Designing an antibody against an archaeal DUF5611 protein

One helix of the target carries a glutamate on which several heavy-chain residues of the starting antibody converge. The target is a DUF5611 domain-containing protein, or possibly one domain of it, from a Methanomassiliicoccales archaeon. All structures and binding effects here are computed predictions, not experimental findings.

Target sequence: MMEYDIKRGHFKNIESDGLKDMLTEFFGGYQEDGDTLIANYGAMIEMRVKVLSKSSLVVETKTDTNVSDDVAMDTIRKFNKFLESATGLNSKQRRDRLSKKAKEGKL

Starting antibody Fv: VH: EVQLVESGGGLVKPGGSLKLSCAASGFDFDFSQMSWVRQSPEKRLEWVATIMSNNIDIYYPDSVKGRFTISRDNAKNTLYLQMSSLRSDDTAIYYCTRFYYSKGGTSYWGQGTILTVSS VL: DIVVTQSPKFMSTSAGDRVSITCKARQDVGNFINWYQQKPGQSPKLLIYRASKRATGVPDRFTGSGSGTDFTLTISSVQSEDVADYFCQQYYIGQYTFGAGTKLELK

Numbering runs sequentially along each chain rather than by an antibody scheme. Residues labelled heavy or light are the antibody's. Each variant is built on and compared with the template, the best design so far.

The first variant changes light Tyr91 to His, Tyr92 to His and Ile93 to Ser. Tyr91 has no steady contact, while the other two graze the target around Tyr30. What do you predict for complex formation?

Result: It is predicted to be disfavoured, and the template stays. The complex cannot be placed reliably, and such faint original contacts do not explain why.

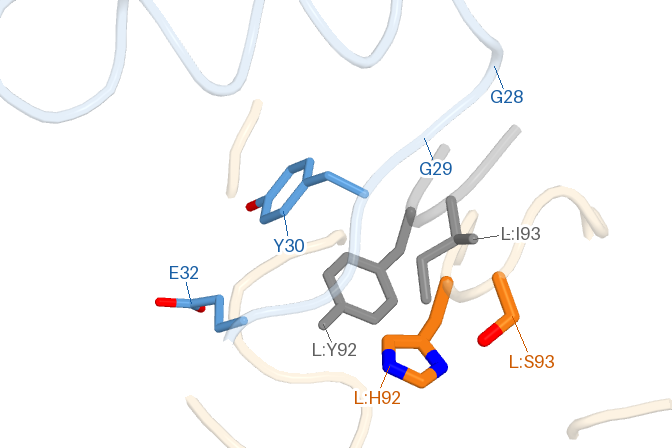
Light Ile93 to Ser and Tyr92 to His (old side chains gray, new orange), with target Gly28, Tyr30 and Glu32 in blue. Throughout, dashed lines are the polar contacts of just the one model drawn; only those that persist from model to model count as bonds in the text.

Heavy Ile56, in CDR-H2, packs against target Gly42 and Val71. Does binding go down with Ile56 to Val?

Result: No, predicted binding goes up, and this becomes the template. Val56 only brushes Val71, while heavy Ser102 gains a backbone hydrogen bond to target Glu25. Losing a methyl group may let the antibody settle differently.

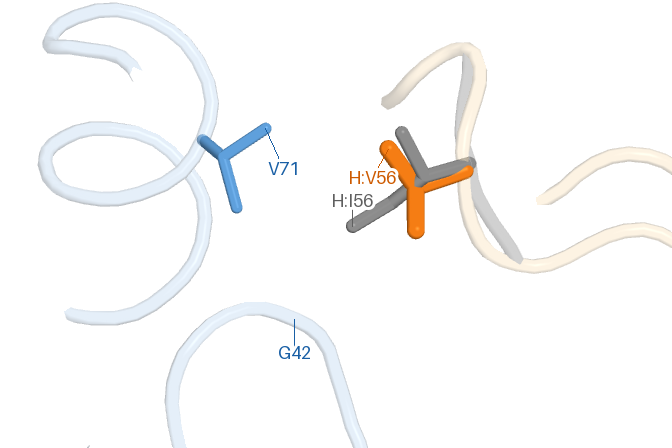
Heavy Ile56 to Val, with target Gly42 and Val71.

Heavy Met52 rests on target Phe27, Gly28 and Tyr41, and light Tyr92 skims target Tyr30 and Glu32. Do Met52 to Ile and Tyr92 to Asp improve binding, or are they a liability?

Result: They are a large predicted liability and are dropped. No dependable binding geometry emerges. Branched isoleucine may fit less well than flexible methionine, or aspartate may repel Glu32.

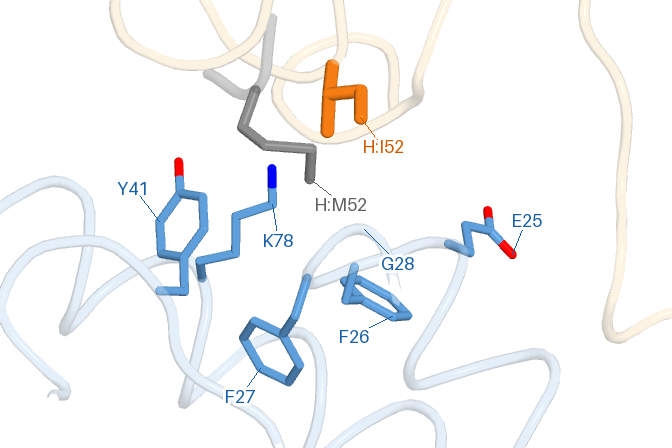
Heavy Met52 to Ile, with target Phe27, Gly28 and Tyr41.

Heavy Asn54 hydrogen-bonds to target Tyr41 and Asp74, heavy Ser102 bonds to target Glu25, and light Tyr91 grazes target Asp21. How should heavy Asn54 to Ala, heavy Ser102 to Phe and light Tyr91 to His affect complex formation?

Result: It is predicted to be strongly disfavoured, so the template stays. The modelled arrangement is uncertain. Lost side-chain hydrogen bonds or a bulky ring beside the acidic helix could be responsible, though His91 also appeared in the first variant.

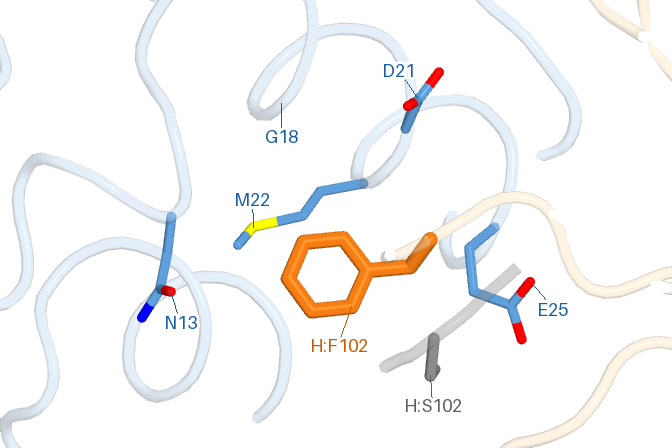
Heavy Ser102 to Phe, with target Asp21, Met22 and Glu25.

Heavy Phe31 lies against target Phe26, Arg77, Lys78 and Lys81, and light Phe32 against target Lys20 and Asp21. Does binding fall after heavy Phe31 to Glu and light Phe32 to Asn?

Result: No, it is predicted to rise, and both are kept. Glu31 retains a backbone bond to Lys78 and forms a salt bridge with Lys81. Asn32 packs against and hydrogen-bonds to target Tyr30, and light Arg50 gains contacts with target Lys20, Thr24 and Tyr30. Polar side chains plausibly suit these charged surroundings better than phenyl rings.

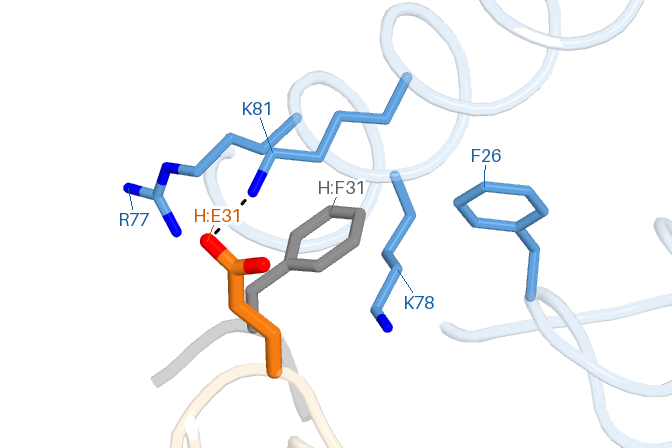
Heavy Phe31 to Glu, with target Arg77, Lys78 and Lys81.

Heavy Met52 still covers target Phe27, Gly28 and Tyr41, heavy Tyr100 brushes target Glu25, and light Asn31 hydrogen-bonds to target Asp17. Do Met52 to Thr, Tyr100 to Gln and Asn31 to Lys help or hinder?

Result: They hinder predicted binding severely and are discarded. The model finds no trustworthy complex. Threonine may be too short to cover the aromatic patch, but the other mutations could also contribute.

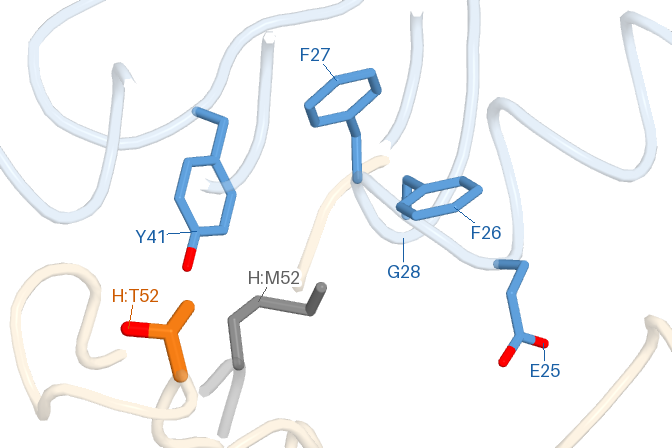
Heavy Met52 to Thr, with target Phe27, Gly28 and Tyr41.

Heavy Tyr101 packs against target Thr24 and bonds through its backbone to target Glu25; light Gly30 and Gln95 have no lasting contacts. What happens to complex formation with Tyr101 to Phe, Gly30 to Asp and Gln95 to Ser?

Result: It is predicted to be favoured, and all three enter the template. Phe101 keeps both interactions without the hydroxyl, and Ser95 stays clear. Asp30 pairs with target Lys20 and hydrogen-bonds to target Tyr30, which may outweigh repulsion from target Glu32. Light Lys53 also gains a salt bridge to target Asp17, and light Gly94 a backbone bond to target Gly28.

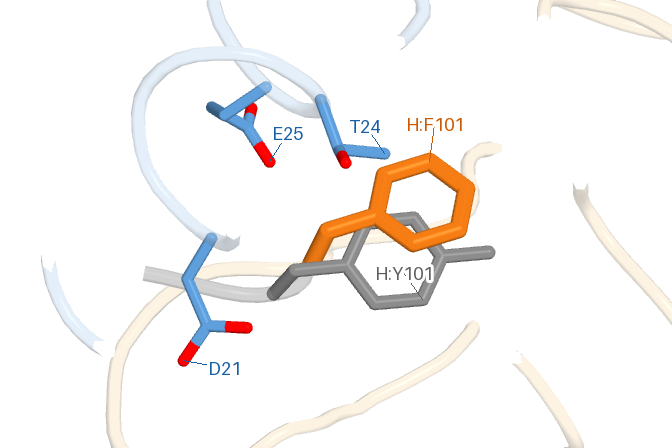
Heavy Tyr101 to Phe, with target Asp21, Thr24 and Glu25.

Light Asn31 hydrogen-bonds to target Asp17. Does Asn31 to Thr lower binding?

Result: No, predicted binding stays about level, and the template is unchanged. Threonine only grazes target Asp17 and Tyr30, and the bonds from light Lys53 to Asp17 and heavy Asn54 to target Tyr41 lapse. These interactions appear dispensable here.

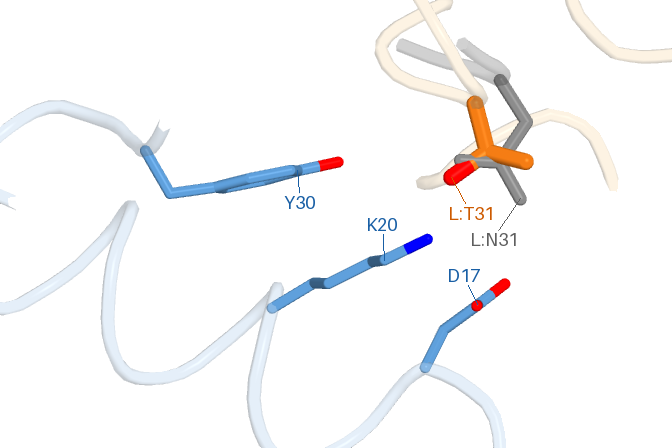
Light Asn31 to Thr, with target Asp17, Lys20 and Tyr30.

In CDR-H3, heavy Arg98 forms a salt bridge with target Glu25, which heavy Tyr100 touches lightly. Are Arg98 to Asp and Tyr100 to Phe an improvement or a liability?

Result: They are a predicted liability and are not kept. Neither new residue holds a contact, and heavy Phe101 loses its backbone bond to Glu25. Replacing a positive charge with a negative one near that glutamate is a plausible cause.

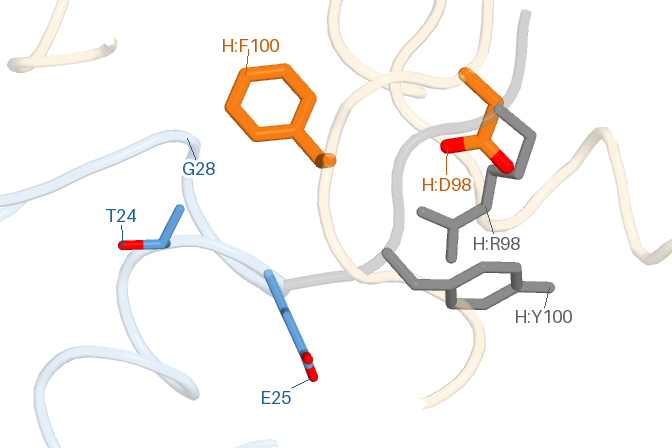
Heavy Arg98 to Asp and Tyr100 to Phe, with target Thr24, Glu25 and Gly28.

Heavy Ser102 now only skims target Asp21 and Glu25, and light Tyr96 has no regular contact. What do you expect of complex formation after Ser102 to Gly and Tyr96 to Arg?

Result: It is predicted to be favoured, giving a new template. Gly102 remains marginal, while Arg96 hydrogen-bonds to the backbone of target Gly28, and heavy Glu31 gains a salt bridge with target Lys78. Arginine's reach may help, though glycine's share cannot be separated.

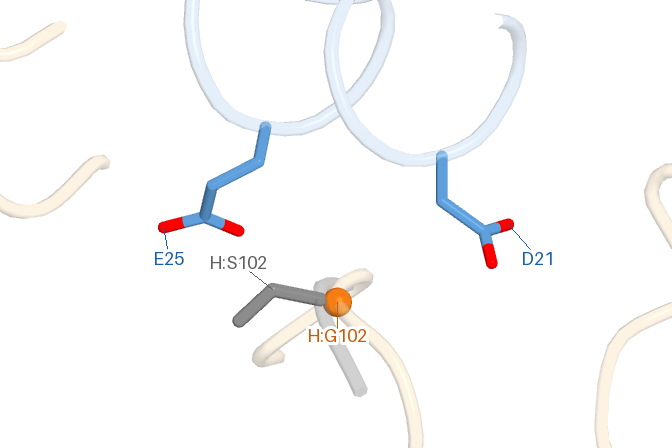
Heavy Ser102 to Gly, with target Asp21 and Glu25.

Heavy Glu31 now pairs with target Arg77, Lys78 and Lys81, heavy Tyr59 grazes target Phe27, and heavy Tyr100 packs against target Glu25. Does binding drop with Glu31 to Ser, Tyr59 to Met and Tyr100 to Asn?

Result: Yes, predicted binding drops, and the template stands. Ser31 hydrogen-bonds to the basic cluster but cannot offset its charge. Met59 and Asn100 make no steady contact, and heavy Phe101 lets go of Glu25. Either patch could account for the decline.

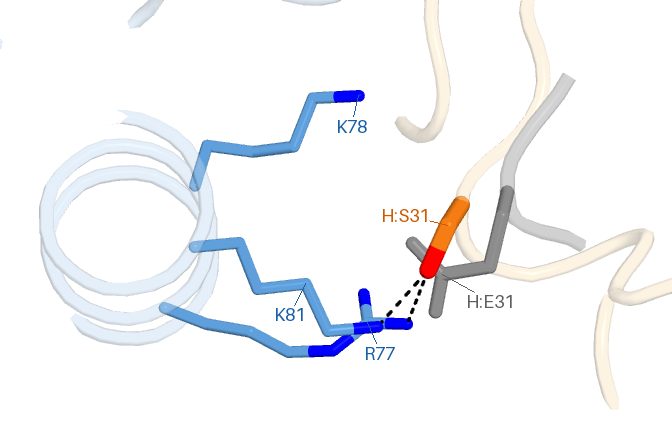
Heavy Glu31 to Ser, with target Arg77, Lys78 and Lys81.

Heavy Asp57 packs against target Tyr41 and bonds to the backbone of target Gly42, while light Gly94 bonds backbone to backbone with target Gly28. Do Asp57 to Thr and Gly94 to Tyr benefit binding or harm it?

Result: They are predicted to harm it and are set aside. Thr57 keeps only the packing. Tyr94 lies against target Gly28 and Gly29 and hydrogen-bonds to target Asn40, but loses the Gly28 bond. The new contacts apparently do not repay the lost bonds to the target's backbone.

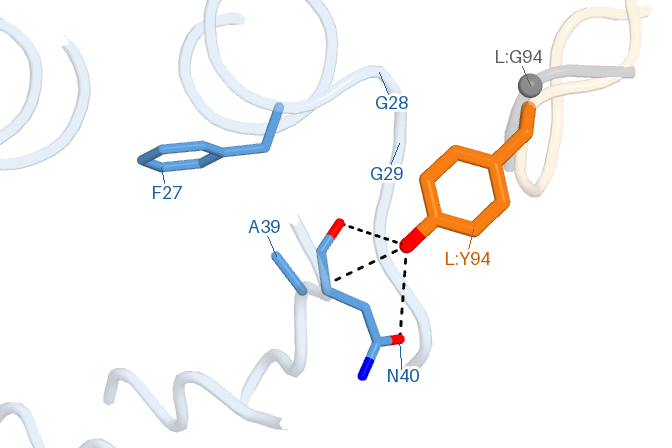
Light Gly94 to Tyr, with target Gly28, Gly29 and Asn40.

Light Arg50 spans target Asp17, Lys20, Asp21 and Tyr30, and light Tyr92 brushes target Tyr30 and Gln31. How will Arg50 to Lys and Tyr92 to Ile affect complex formation?

Result: It is predicted to be about unaffected, so the template stays. Lys50 keeps a salt bridge with Asp21 but loses Lys20 and Tyr30. Ile92 packs against Tyr30 and bonds to its backbone, perhaps compensating.

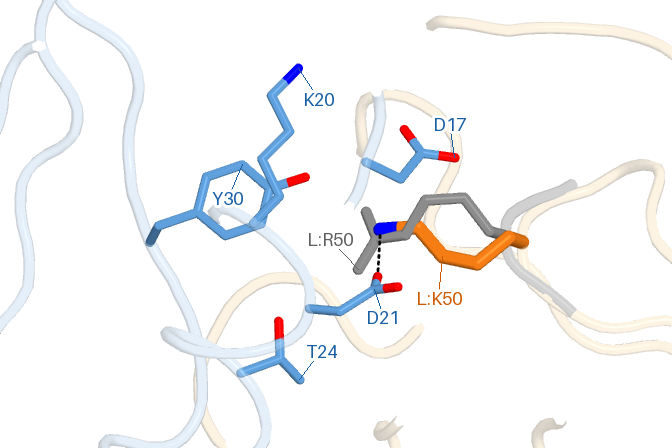
Light Arg50 to Lys, with target Asp17, Lys20, Asp21 and Tyr30.

Heavy Met52 sits on target Phe27, Gly28 and Tyr41, and heavy Tyr100 on target Glu25. Does binding weaken after Met52 to Lys and Tyr100 to His?

Result: Yes, it is predicted to weaken, and neither is kept. Lys52 still meets both rings and bonds to the backbones of target Phe27 and Asn40, while His100 bonds to Glu25. Placing a charge on an aromatic patch may cost more than those bonds return.

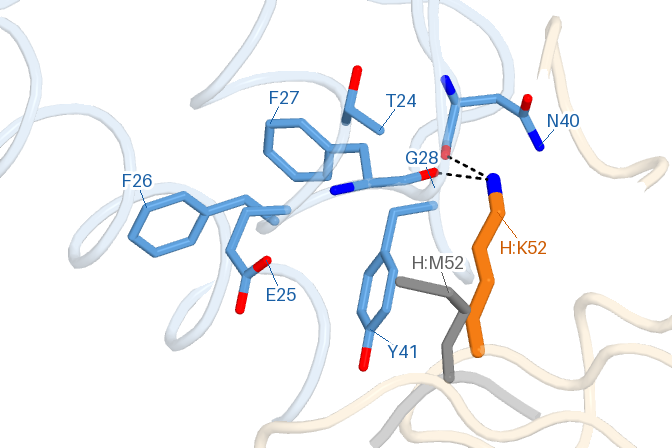
Heavy Met52 to Lys, with target Phe27, Asn40 and Tyr41.

Heavy Gln33 hydrogen-bonds to the backbone of target Thr24 and Glu25. Does Gln33 to Arg improve binding, or is it a liability?

Result: It is a large predicted liability, and the template stays. Arginine keeps those bonds and adds a salt bridge to Glu25, yet heavy Phe101 stops packing there. The salt bridges from heavy Glu31 to target Lys78 and light Lys53 to target Asp17 also disappear. The longer side chain may displace its neighbours.

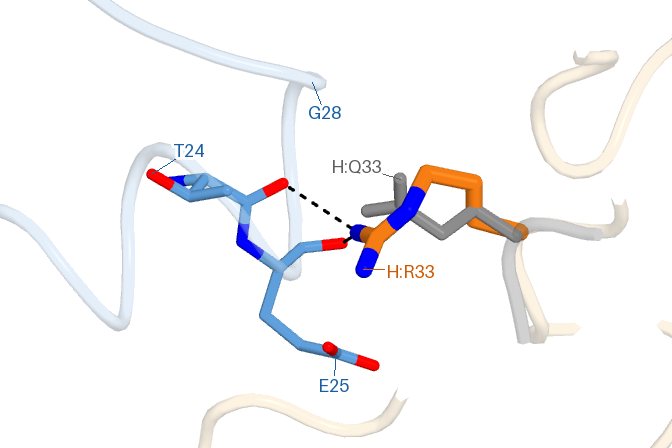
Heavy Gln33 to Arg, with target Thr24, Glu25 and Gly28.

The best design overall is the variant that introduced heavy Gly102 and light Arg96. It also carries heavy Glu31, Val56 and Phe101, and light Asp30, Asn32 and Ser95. Its interface is modelled with confidence, and its predicted binding is far better than the starting antibody's.

Final sequence: VH: EVQLVESGGGLVKPGGSLKLSCAASGFDFDESQMSWVRQSPEKRLEWVATIMSNNVDIYYPDSVKGRFTISRDNAKNTLYLQMSSLRSDDTAIYYCTRFYFGKGGTSYWGQGTILTVSS VL: DIVVTQSPKFMSTSAGDRVSITCKARQDVDNNINWYQQKPGQSPKLLIYRASKRATGVPDRFTGSGSGTDFTLTISSVQSEDVADYFCQQYYIGSRTFGAGTKLELK

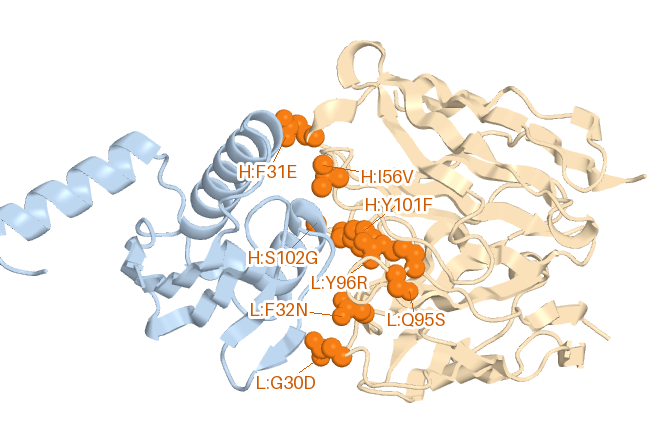
The final complex, with the target pale blue, the antibody pale orange and side chains that differ from the start as orange spheres.

The predictions favour matching each charged patch, although most mutations were tried only in combination. An acid at heavy 31 suits target Arg77, Lys78 and Lys81, and another at light 30 suits target Lys20. Basic residues at light 50 and 53 face target Asp21 and Asp17. Around target Thr24 and Glu25, the models prefer glutamine at heavy 33, tyrosine at heavy 100 and an aromatic ring at heavy 101.

The target's Phe27 and Tyr41 are best served by flexible, nonpolar methionine at heavy 52, flanked by polar Ser53, Asn54 and Asp57, with the smaller valine at heavy 56. Target Tyr30 accepts asparagine at light 32, and the backbone of target Gly28 takes bonds from light Gly94 and Arg96.

The clearest thing to avoid is arginine at heavy 33, despite its extra salt bridge. Less certainly, the predictions disfavour replacing heavy Met52 or Tyr100, an acid at heavy 98, histidine at light 91, and bulk at heavy 102 or light 94.